How can a binder hold a surface that mixes charged, water-loving side chains with exposed nonpolar ones? That was the problem posed by a site on a DUF2493 domain-containing protein from Hyphomicrobiales, where several arginines lay among leucines, glycines and a tyrosine, mostly in loops and along a helix.

The target sequence: MDIGHGNGVERVAVVGSRERLDRHAVEAAIAALPAGTIVVSGGCRGVDSWAADAARARGLPVTELLPDLGGVRSRGEASRRYHERNQQVVDAADRVIAFVAPSRKGGTEDTIRRAQRAGKPVQIA

The starting binder, a nanobody (VHH): QLQLVESGGGLVQAGGSMRLSCAASRNTEYDYVGWHRQAPGKQRELVAKILGGHTDYADSVKGRFTISRDNTKNTVYLQMNSLKVEDTAVYYCAAIDFYDFDVYWGQGTQVTVSS

The predicted pose of the binder on its target:
Amino acid sequence: MDIGHGNGVERVAVVGSRERLDRHAVEAAIAALPAGTIVVSGGCRGVDSWAADAARARGLPVTELLPDLGGVRSRGEASRRYHERNQQVVDAADRVIAFVAPSRKGGTEDTIRRAQRAGKPVQIA
Amino acid sequence: QLQLVESGGGLVQAGGSMRLSCAASRNTEYDYVGWHRQAPGKQRELVAKILGGHTDYADSVKGRFTISRDNTKNTVYLQMNSLKVEDTAVYYCAAIDFYDFDVYWGQGTQVTVSS
Repeated sequence: MDIGHGNGVERVAVVGSRERLDRHAVEAAIAALPAGTIVVSGGCRGVDSWAADAARARGLPVTELLPDLGGVRSRGEASRRYHERNQQVVDAADRVIAFVAPSRKGGTEDTIRRAQRAGKPVQIA
Repeated sequence: QLQLVESGGGLVQAGGSMRLSCAASRNTEYDYVGWHRQAPGKQRELVAKILGGHTDYADSVKGRFTISRDNTKNTVYLQMNSLKVEDTAVYYCAAIDFYDFDVYWGQGTQVTVSS
């Protein structure tokens, strides 16, 4: 039983590589979501923003989770804050749609690994 | 590797306006960029920040300052309106590289608000 997400409301995280330039693919994925789906986004430019914009245009609720970088002074601290945000995205979602790049590197891959460790389904796009 | 150069500071009367620029040596569209300030005898504090399309501000400047980005010029701006004497400080821009998370600082620009 998933007591953190309300009765019957699905939360879908949409994440993706900065290398993805195909906005239409993200829009299509959002258009295919069930009515009432809550879209979870990391708030970055690219896939994150396109998903949030498309969800809002459809009238779907959007939760945006940004890394807390205001006090960051080192690379290690910045990395931890981005990874903390990735975990928050996974925690807030029932499943993940991930727009990957051929390189299979970067923050999207970290989010995928976290979702897999949490036993949450990941759709690779 | 990323270089940041602040400009636009100077002397201004209370109630006046001023725009600071943070020119970057490359595009920072995907990076976190923040404006900080350090008044004499005080710790450096965050004033405004931008990441993606999201902005946020310290309570002391909310409604008076606006951060914005022009990616065609690799520049982040801080528009400061309704300036007060307590806004007097050295203003620094900082960026966190999205790819490698390195933190970069500019050298600062002095803003002095006279009554």

All structures and effects described here were model predictions, and none was tested experimentally. Residues were numbered sequentially along each chain, not by an antibody scheme. Each mutant was built on and compared with the baseline, the best design up to that point.

The first mutant carried p.His54Arg in the binder's CDR2 loop, where histidine had rested against target Gly43 and Leu66 and hydrogen-bonded to target Glu64. Following this substitution, the target was predicted to be bound less well than by the baseline. The mutant could not be placed reliably, so its contacts were unknown. Perhaps the long arginine fitted poorly where a compact ring had sat.

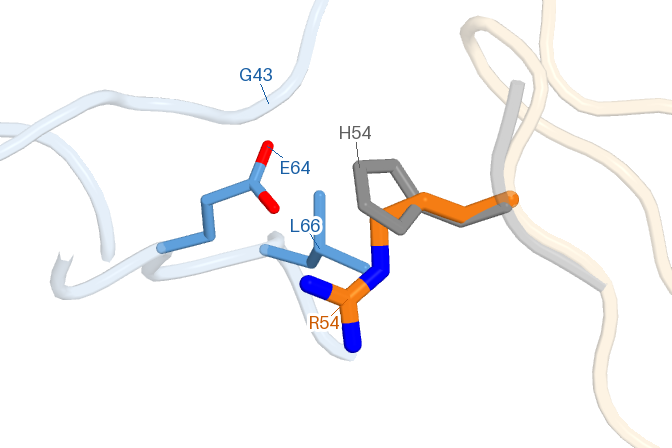
The p.His54Arg mutant laid onto the earlier pose, with the old side chain gray, the new one orange, and target Gly43, Glu64 and Leu66 blue. Here and below, any dashes link polar atoms that lie close in one sampled model; some don't hold up in repeat predictions, and the text doesn't count them.

The substitution p.Tyr99Asp replaced a CDR3 tyrosine that had only grazed target Arg18. Its predicted effect was a far tighter hold on the target. Aspartate lay against that arginine and formed a salt bridge with it, so the gain probably came from turning a marginal contact into a charge pair. This mutant became the baseline.

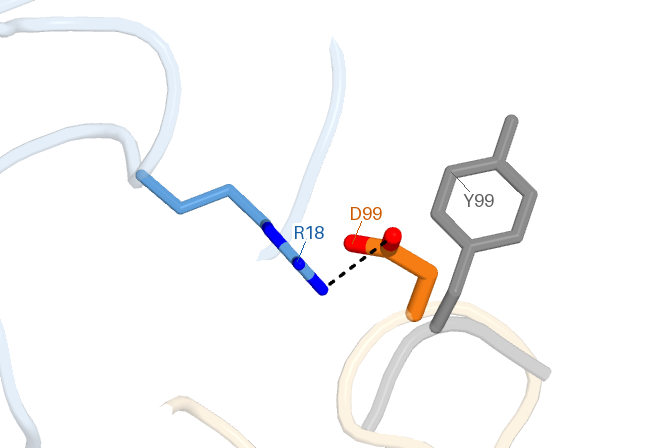
Close-up of p.Tyr99Asp with target Arg18.

In p.Asp100Gln + p.Phe101Trp, neighbouring CDR3 residues changed together. The aspartate had scarcely reached target Arg75, while the phenylalanine had covered Arg75, Ala78, Ser79 and Tyr82 on the target helix. The mutant's computed grip was far looser than before. No dependable pose emerged. Tryptophan may have been too bulky, or the lost negative charge may have mattered.

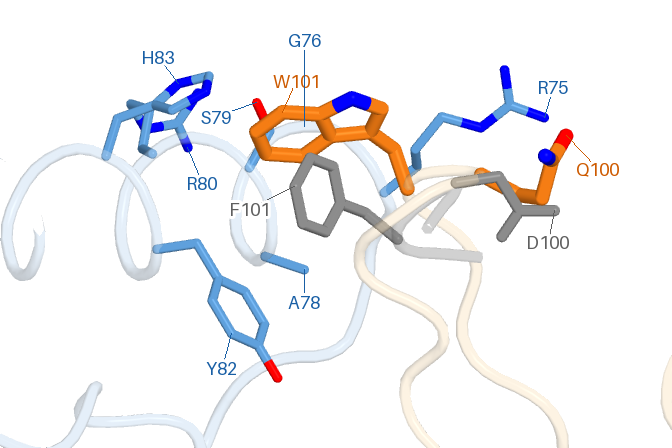
The p.Asp100Gln + p.Phe101Trp mutant laid onto the earlier pose, with target Arg75, Ala78, Ser79 and Tyr82.

In CDR1, p.Tyr32Ser removed a ring that had leaned on target Leu69. With serine there, the modelled binder appeared to bind about as tightly. Serine only brushed target Leu69 and Tyr82, but binder Lys49 now met that leucine, and the backbone of binder Asp100 hydrogen-bonded to target Arg75. These contacts may have offset the loss. The baseline kept its tyrosine.

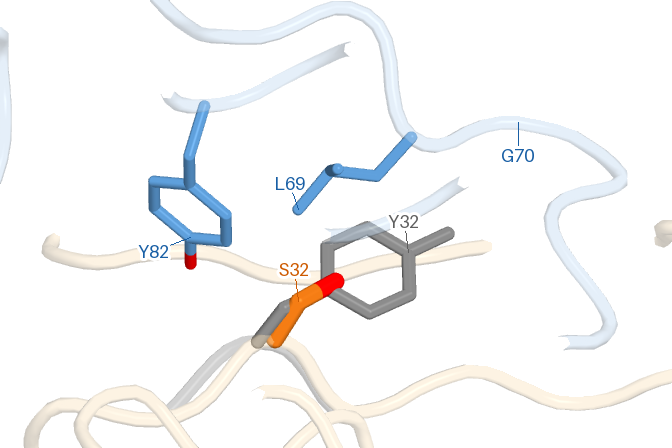
Close-up of p.Tyr32Ser with target Leu69, Gly70 and Tyr82.

The substitution p.Phe101His exchanged the CDR3 ring lying across target Arg75, Ala78, Ser79 and Tyr82. If tested, this mutant was expected to come out far ahead of the baseline. Histidine gave up the arginine contact, kept the others and added a hydrogen bond to target Ser79. Its flat ring carries polar nitrogens, which likely let it pack against the helix while also satisfying the serine. The substitution was carried forward.

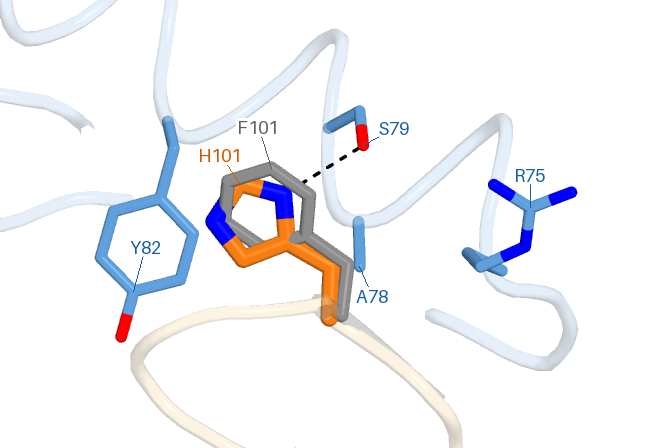
Close-up of p.Phe101His with target Arg75, Ala78, Ser79 and Tyr82.

Also in CDR3, p.Phe98Tyr + p.Asp100Ser altered a phenylalanine set against target Arg18, Cys44 and Tyr82, and the aspartate at the fringe of target Arg75. Predicted binding went up. Both new residues touched the same partners as the old ones, so the contacts did not explain the gain, and neither substitution could be credited alone. Both entered the baseline.

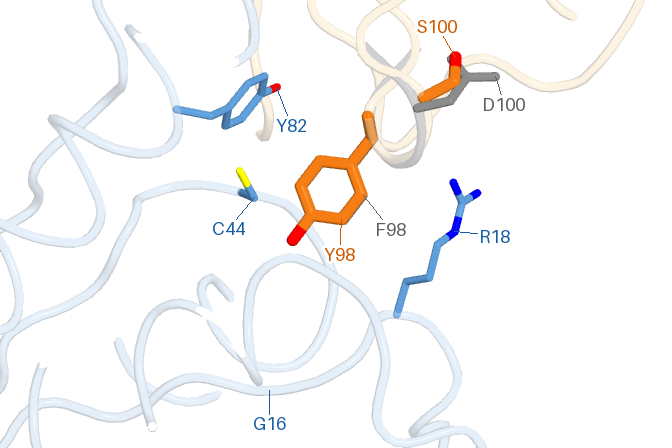
Close-up of p.Phe98Tyr + p.Asp100Ser with target Gly16, Arg18, Cys44 and Tyr82.

The mutant p.Asp99Glu + p.His101Ser changed the CDR3 aspartate paired with target Arg18 and the histidine bonded to target Ser79. Following these substitutions, the target was expected to be bound far more weakly. Glutamate touched target Arg18 without a salt bridge and came near the like charge of target Glu19. Serine lost both the hydrogen bond and the contact with target Tyr82. Either the longer acid or the missing ring could have been responsible.

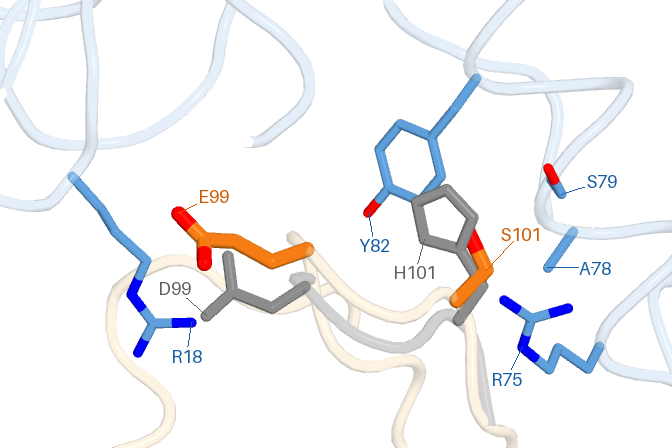
Close-up of p.Asp99Glu + p.His101Ser with target Arg18, Ala78, Ser79 and Tyr82.

The substitution p.Tyr30Ser shortened a CDR1 residue that had spanned target Arg18, Arg45 and Gly46. The computed effect was a looser hold. Serine hydrogen-bonded to target Arg45, and the backbone of binder Ser100 to target Arg75. These bonds apparently did not replace the broad surface that the tyrosine ring had offered to the arginine side chains.

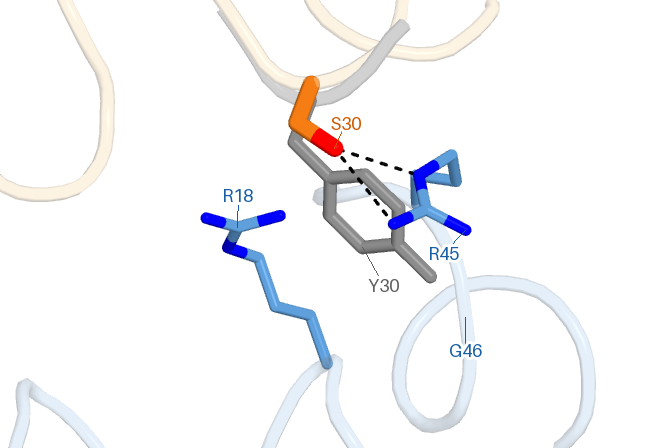
Close-up of p.Tyr30Ser with target Arg18, Arg45 and Gly46.

The same tyrosine, lying on target Arg18, Arg45 and Gly46, was enlarged in p.Tyr30Trp. This mutant's predicted grip was far looser than the baseline's. Tryptophan found no stable partner, and binder Glu29, His54 and His101 lost contact with target Arg45, Gly43 and Ala78, respectively. New contacts appeared along target Gly70 to Val72, suggesting that the larger ring had shifted the whole binder.

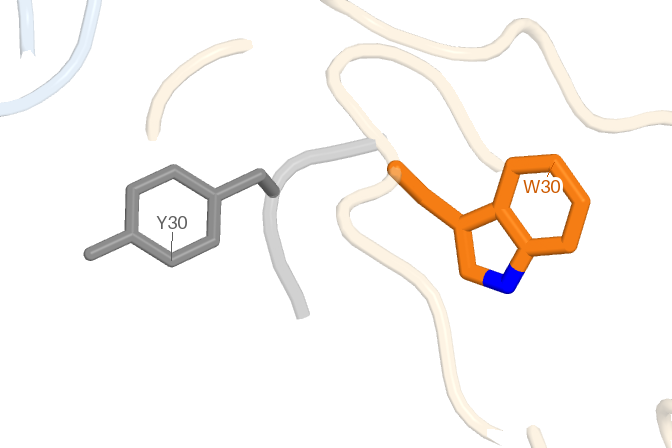
Close-up of p.Tyr30Trp, with the earlier binder laid onto the mutant's pose.

The substitution p.His101Phe returned phenylalanine to the CDR3 position where histidine had contacted target Ala78, Ser79 and Tyr82. With this reversal, the modelled binder appeared to bind far less tightly. Phenylalanine touched the same residues but could not hydrogen-bond to target Ser79, which strengthened the inference that this bond underlay histidine's advantage.

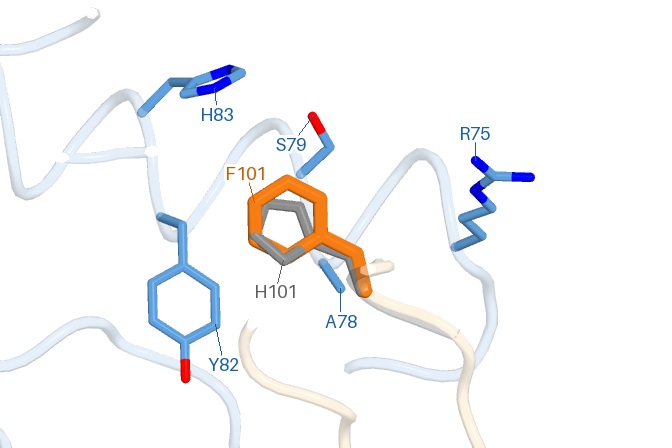
Close-up of p.His101Phe with target Arg75, Ala78, Ser79 and Tyr82.

In p.Tyr98Asp, an acid replaced the CDR3 ring that had contacted target Arg18, Cys44 and Tyr82. If tested, the mutant was expected to fall behind the baseline. Aspartate formed salt bridges with target Arg18 and Arg45, hydrogen-bonded to the latter's backbone and still touched target Tyr82. However, it no longer reached target Cys44, and contacts made by binder Glu29, Tyr30 and His54 were disturbed. The new charge pairs probably did not repay the lost packing and the cost of stripping water from a carboxylate.

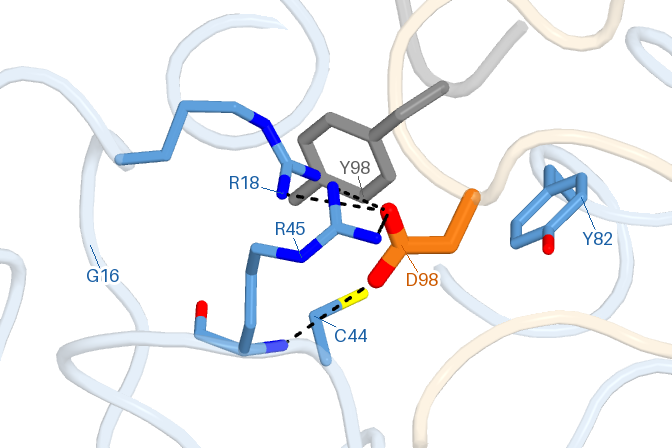
Close-up of p.Tyr98Asp with target Arg18, Cys44, Arg45 and Tyr82.

The mutant p.Leu51Val + p.Tyr98Leu changed a CDR2 leucine resting on target Cys44, Leu66 and Pro67, along with the tyrosine facing target Arg18, Cys44 and Tyr82. Computed binding went down. Valine merely skimmed target Gly43, and the new leucine kept only target Tyr82. Both side chains were smaller, and either may have left the surface around target Cys44 underfilled.

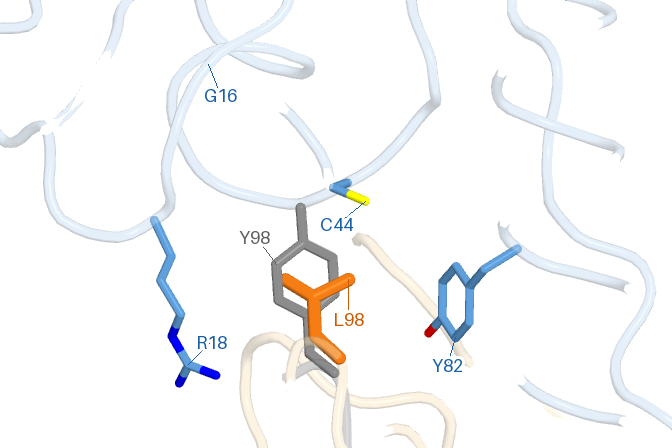
Close-up of p.Tyr98Leu with target Gly16, Arg18, Cys44 and Tyr82.

In p.Tyr30Thr + p.Tyr98Asn, small polar residues replaced both binder tyrosines bordering target Arg18, which between them had also covered target Cys44 to Gly46 and Tyr82. Following these substitutions, the target was predicted to be bound far less well. Threonine hardly reached target Arg18 and Arg45, while asparagine touched and hydrogen-bonded to target Tyr82 alone. The loss of aromatic surface was a likely cause, though the share of each position was unknown.

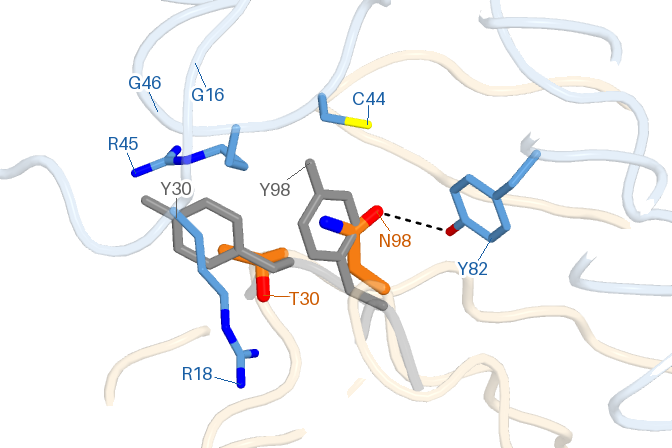
Close-up of p.Tyr30Thr + p.Tyr98Asn with target Arg18, Cys44, Arg45, Gly46 and Tyr82.

In CDR2, p.Gly52Ile + p.His54Gln altered a glycine at the edge of target Gly43 to Arg45 and the histidine set against target Gly43, Glu64 and Leu66. The modelled effect was a far looser hold. Both new residues met only target Leu66, and the hydrogen bond to target Glu64 disappeared. Binder Lys49 gained a salt bridge with target Asp68, but binder Tyr30 and Tyr98 left target Arg18 and Tyr82, respectively. The added bulk, the lost bond or both may have reseated the binder.

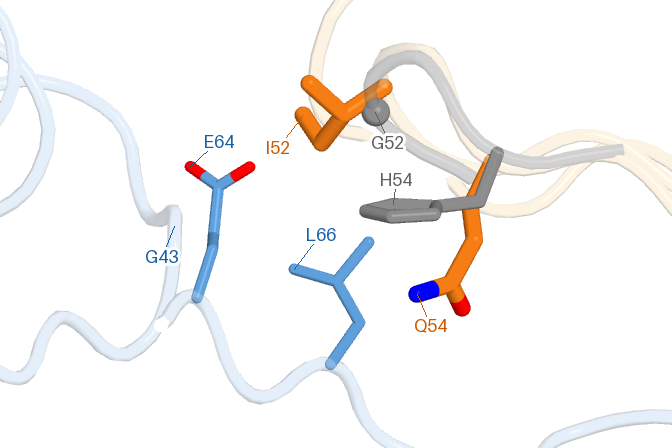
Close-up of p.Gly52Ile + p.His54Gln with target Gly43, Glu64 and Leu66, the earlier binder laid onto the mutant's pose.

The substitution p.Lys49Arg kept the positive charge of a CDR2 residue that had lightly touched target Asp68. The mutant's predicted grip was about the same as before. Arginine just brushed target Leu66, and binder Tyr32 gained a hydrogen bond to the backbone of target Gly70. The position was probably too peripheral for the exchange to matter, and the baseline kept its lysine.

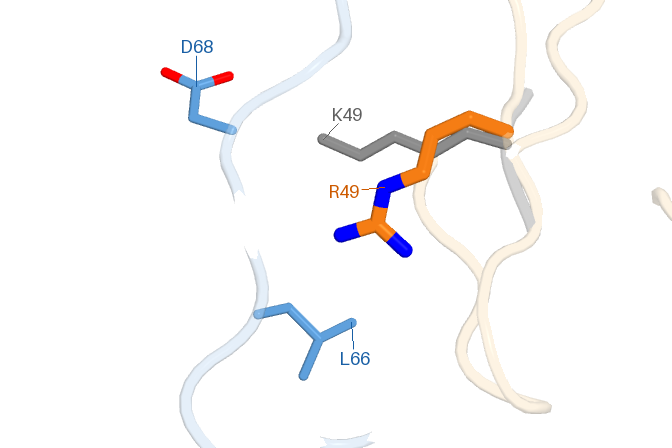
Close-up of p.Lys49Arg with target Leu66 and Asp68.

In p.His101Gln, a flexible amide replaced the CDR3 ring lying on target Ala78, Ser79 and Tyr82. With glutamine there, the modelled binder appeared to bind far less tightly. Glutamine still touched target Ser79 and Tyr82, but lost target Ala78 and the hydrogen bond. Polarity alone seemed insufficient, perhaps because a rigid ring was needed to hold the polar atom in place.

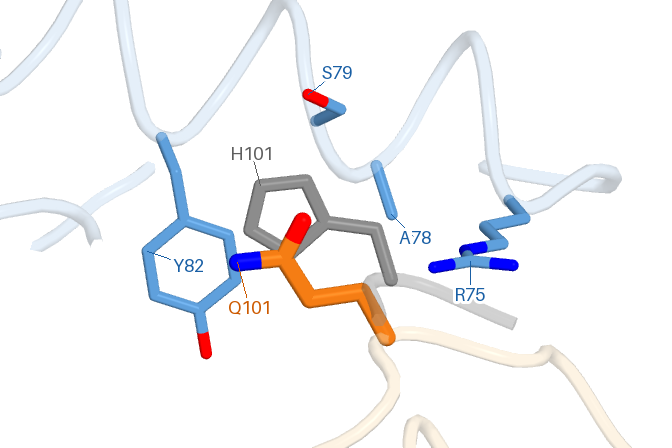
Close-up of p.His101Gln with target Arg75, Ala78, Ser79 and Tyr82.

The substitution p.Gly52Asn added a side chain where CDR2 had only grazed target Gly43, Cys44 and Arg45. If tested, this mutant was expected to come out far behind the baseline. Asparagine lay against target Gly43 and Cys44 and hydrogen-bonded to the backbone of the former, while binder His54 lost that same glycine. These contacts did not readily explain so large a loss. The binder loop may have needed the close approach or backbone freedom that glycine allows.

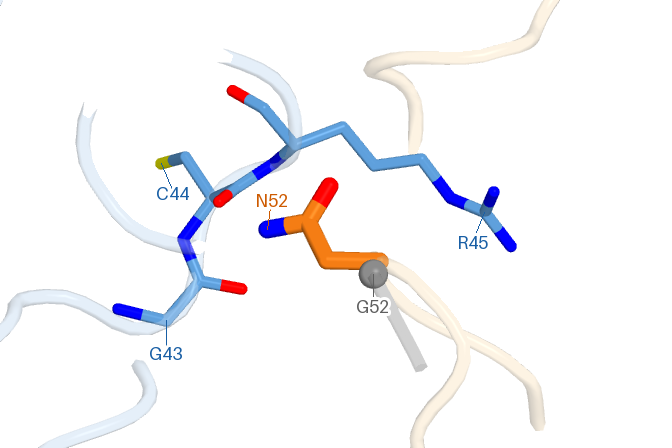
Close-up of p.Gly52Asn with target Gly43, Cys44 and Arg45.

The mutant p.Ser100Tyr + p.His101Tyr replaced the CDR3 serine at the margin of target Arg75 and the histidine on target Ala78, Ser79 and Tyr82. Predicted binding went down sharply. The backbone of binder Tyr100 hydrogen-bonded to target Arg75, and binder Tyr101 extended its packing to target His83 but made no bond to target Ser79. That missing bond fitted the earlier pattern, although a cost at position 100 could not be excluded.

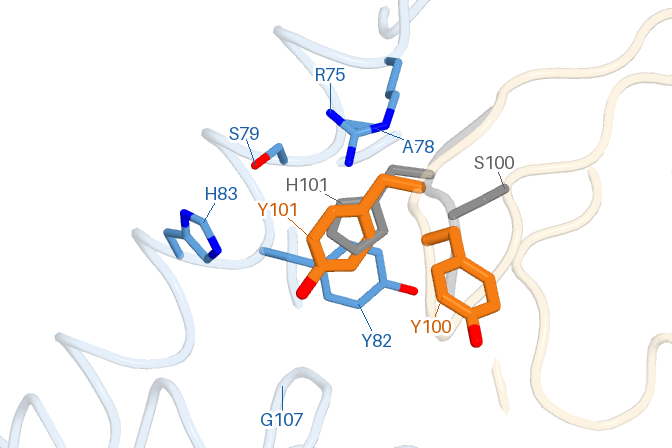
Close-up of p.Ser100Tyr + p.His101Tyr with target Arg75, Ala78, Ser79, Tyr82 and His83.

The best design overall carried p.Phe98Tyr + p.Tyr99Asp + p.Asp100Ser + p.Phe101His, all in CDR3. It was predicted to bind far better than the start, and its interface was modelled with confidence.

Its sequence: QLQLVESGGGLVQAGGSMRLSCAASRNTEYDYVGWHRQAPGKQRELVAKILGGHTDYADSVKGRFTISRDNTKNTVYLQMNSLKVEDTAVYYCAAIDYDSHDVYWGQGTQVTVSS

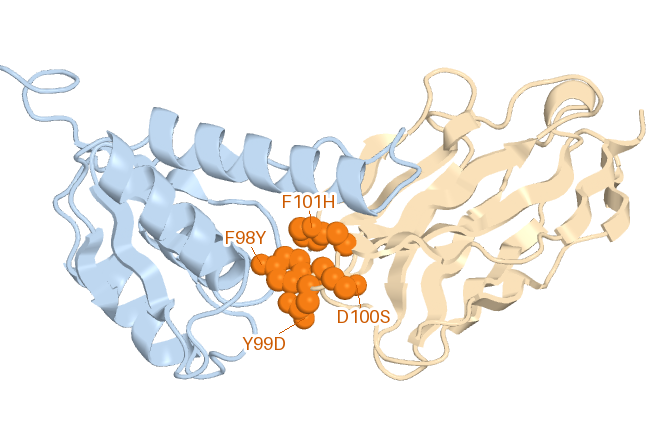
The whole final complex, with the target pale blue, the binder pale orange and the side chains that differ from the start as orange spheres.

Against this target, the predictions most clearly favored histidine at binder position 101, a compact polar ring able to bond to target Ser79, and aspartate at 99, a short acid paired with target Arg18. They also favored tyrosines at binder positions 30 and 98 to cover target Arg18 and the Cys44 to Gly46 loop, although the gain with Tyr98 was never separated from that with Ser100. In CDR2 they preferred glycine at 52, histidine at 54 facing target Glu64 and, less certainly, leucine at 51. Binder Ile96, on a nonpolar patch, and Asp102, paired with target Arg75, belonged to the interface but were never varied, while positions 32 and 49 tolerated the substitutions tried. The predictions disfavored side chains at 52, tryptophan at 30, every replacement tried for His101, and trading a well-seated ring for a small polar residue, even one that made new hydrogen bonds or salt bridges.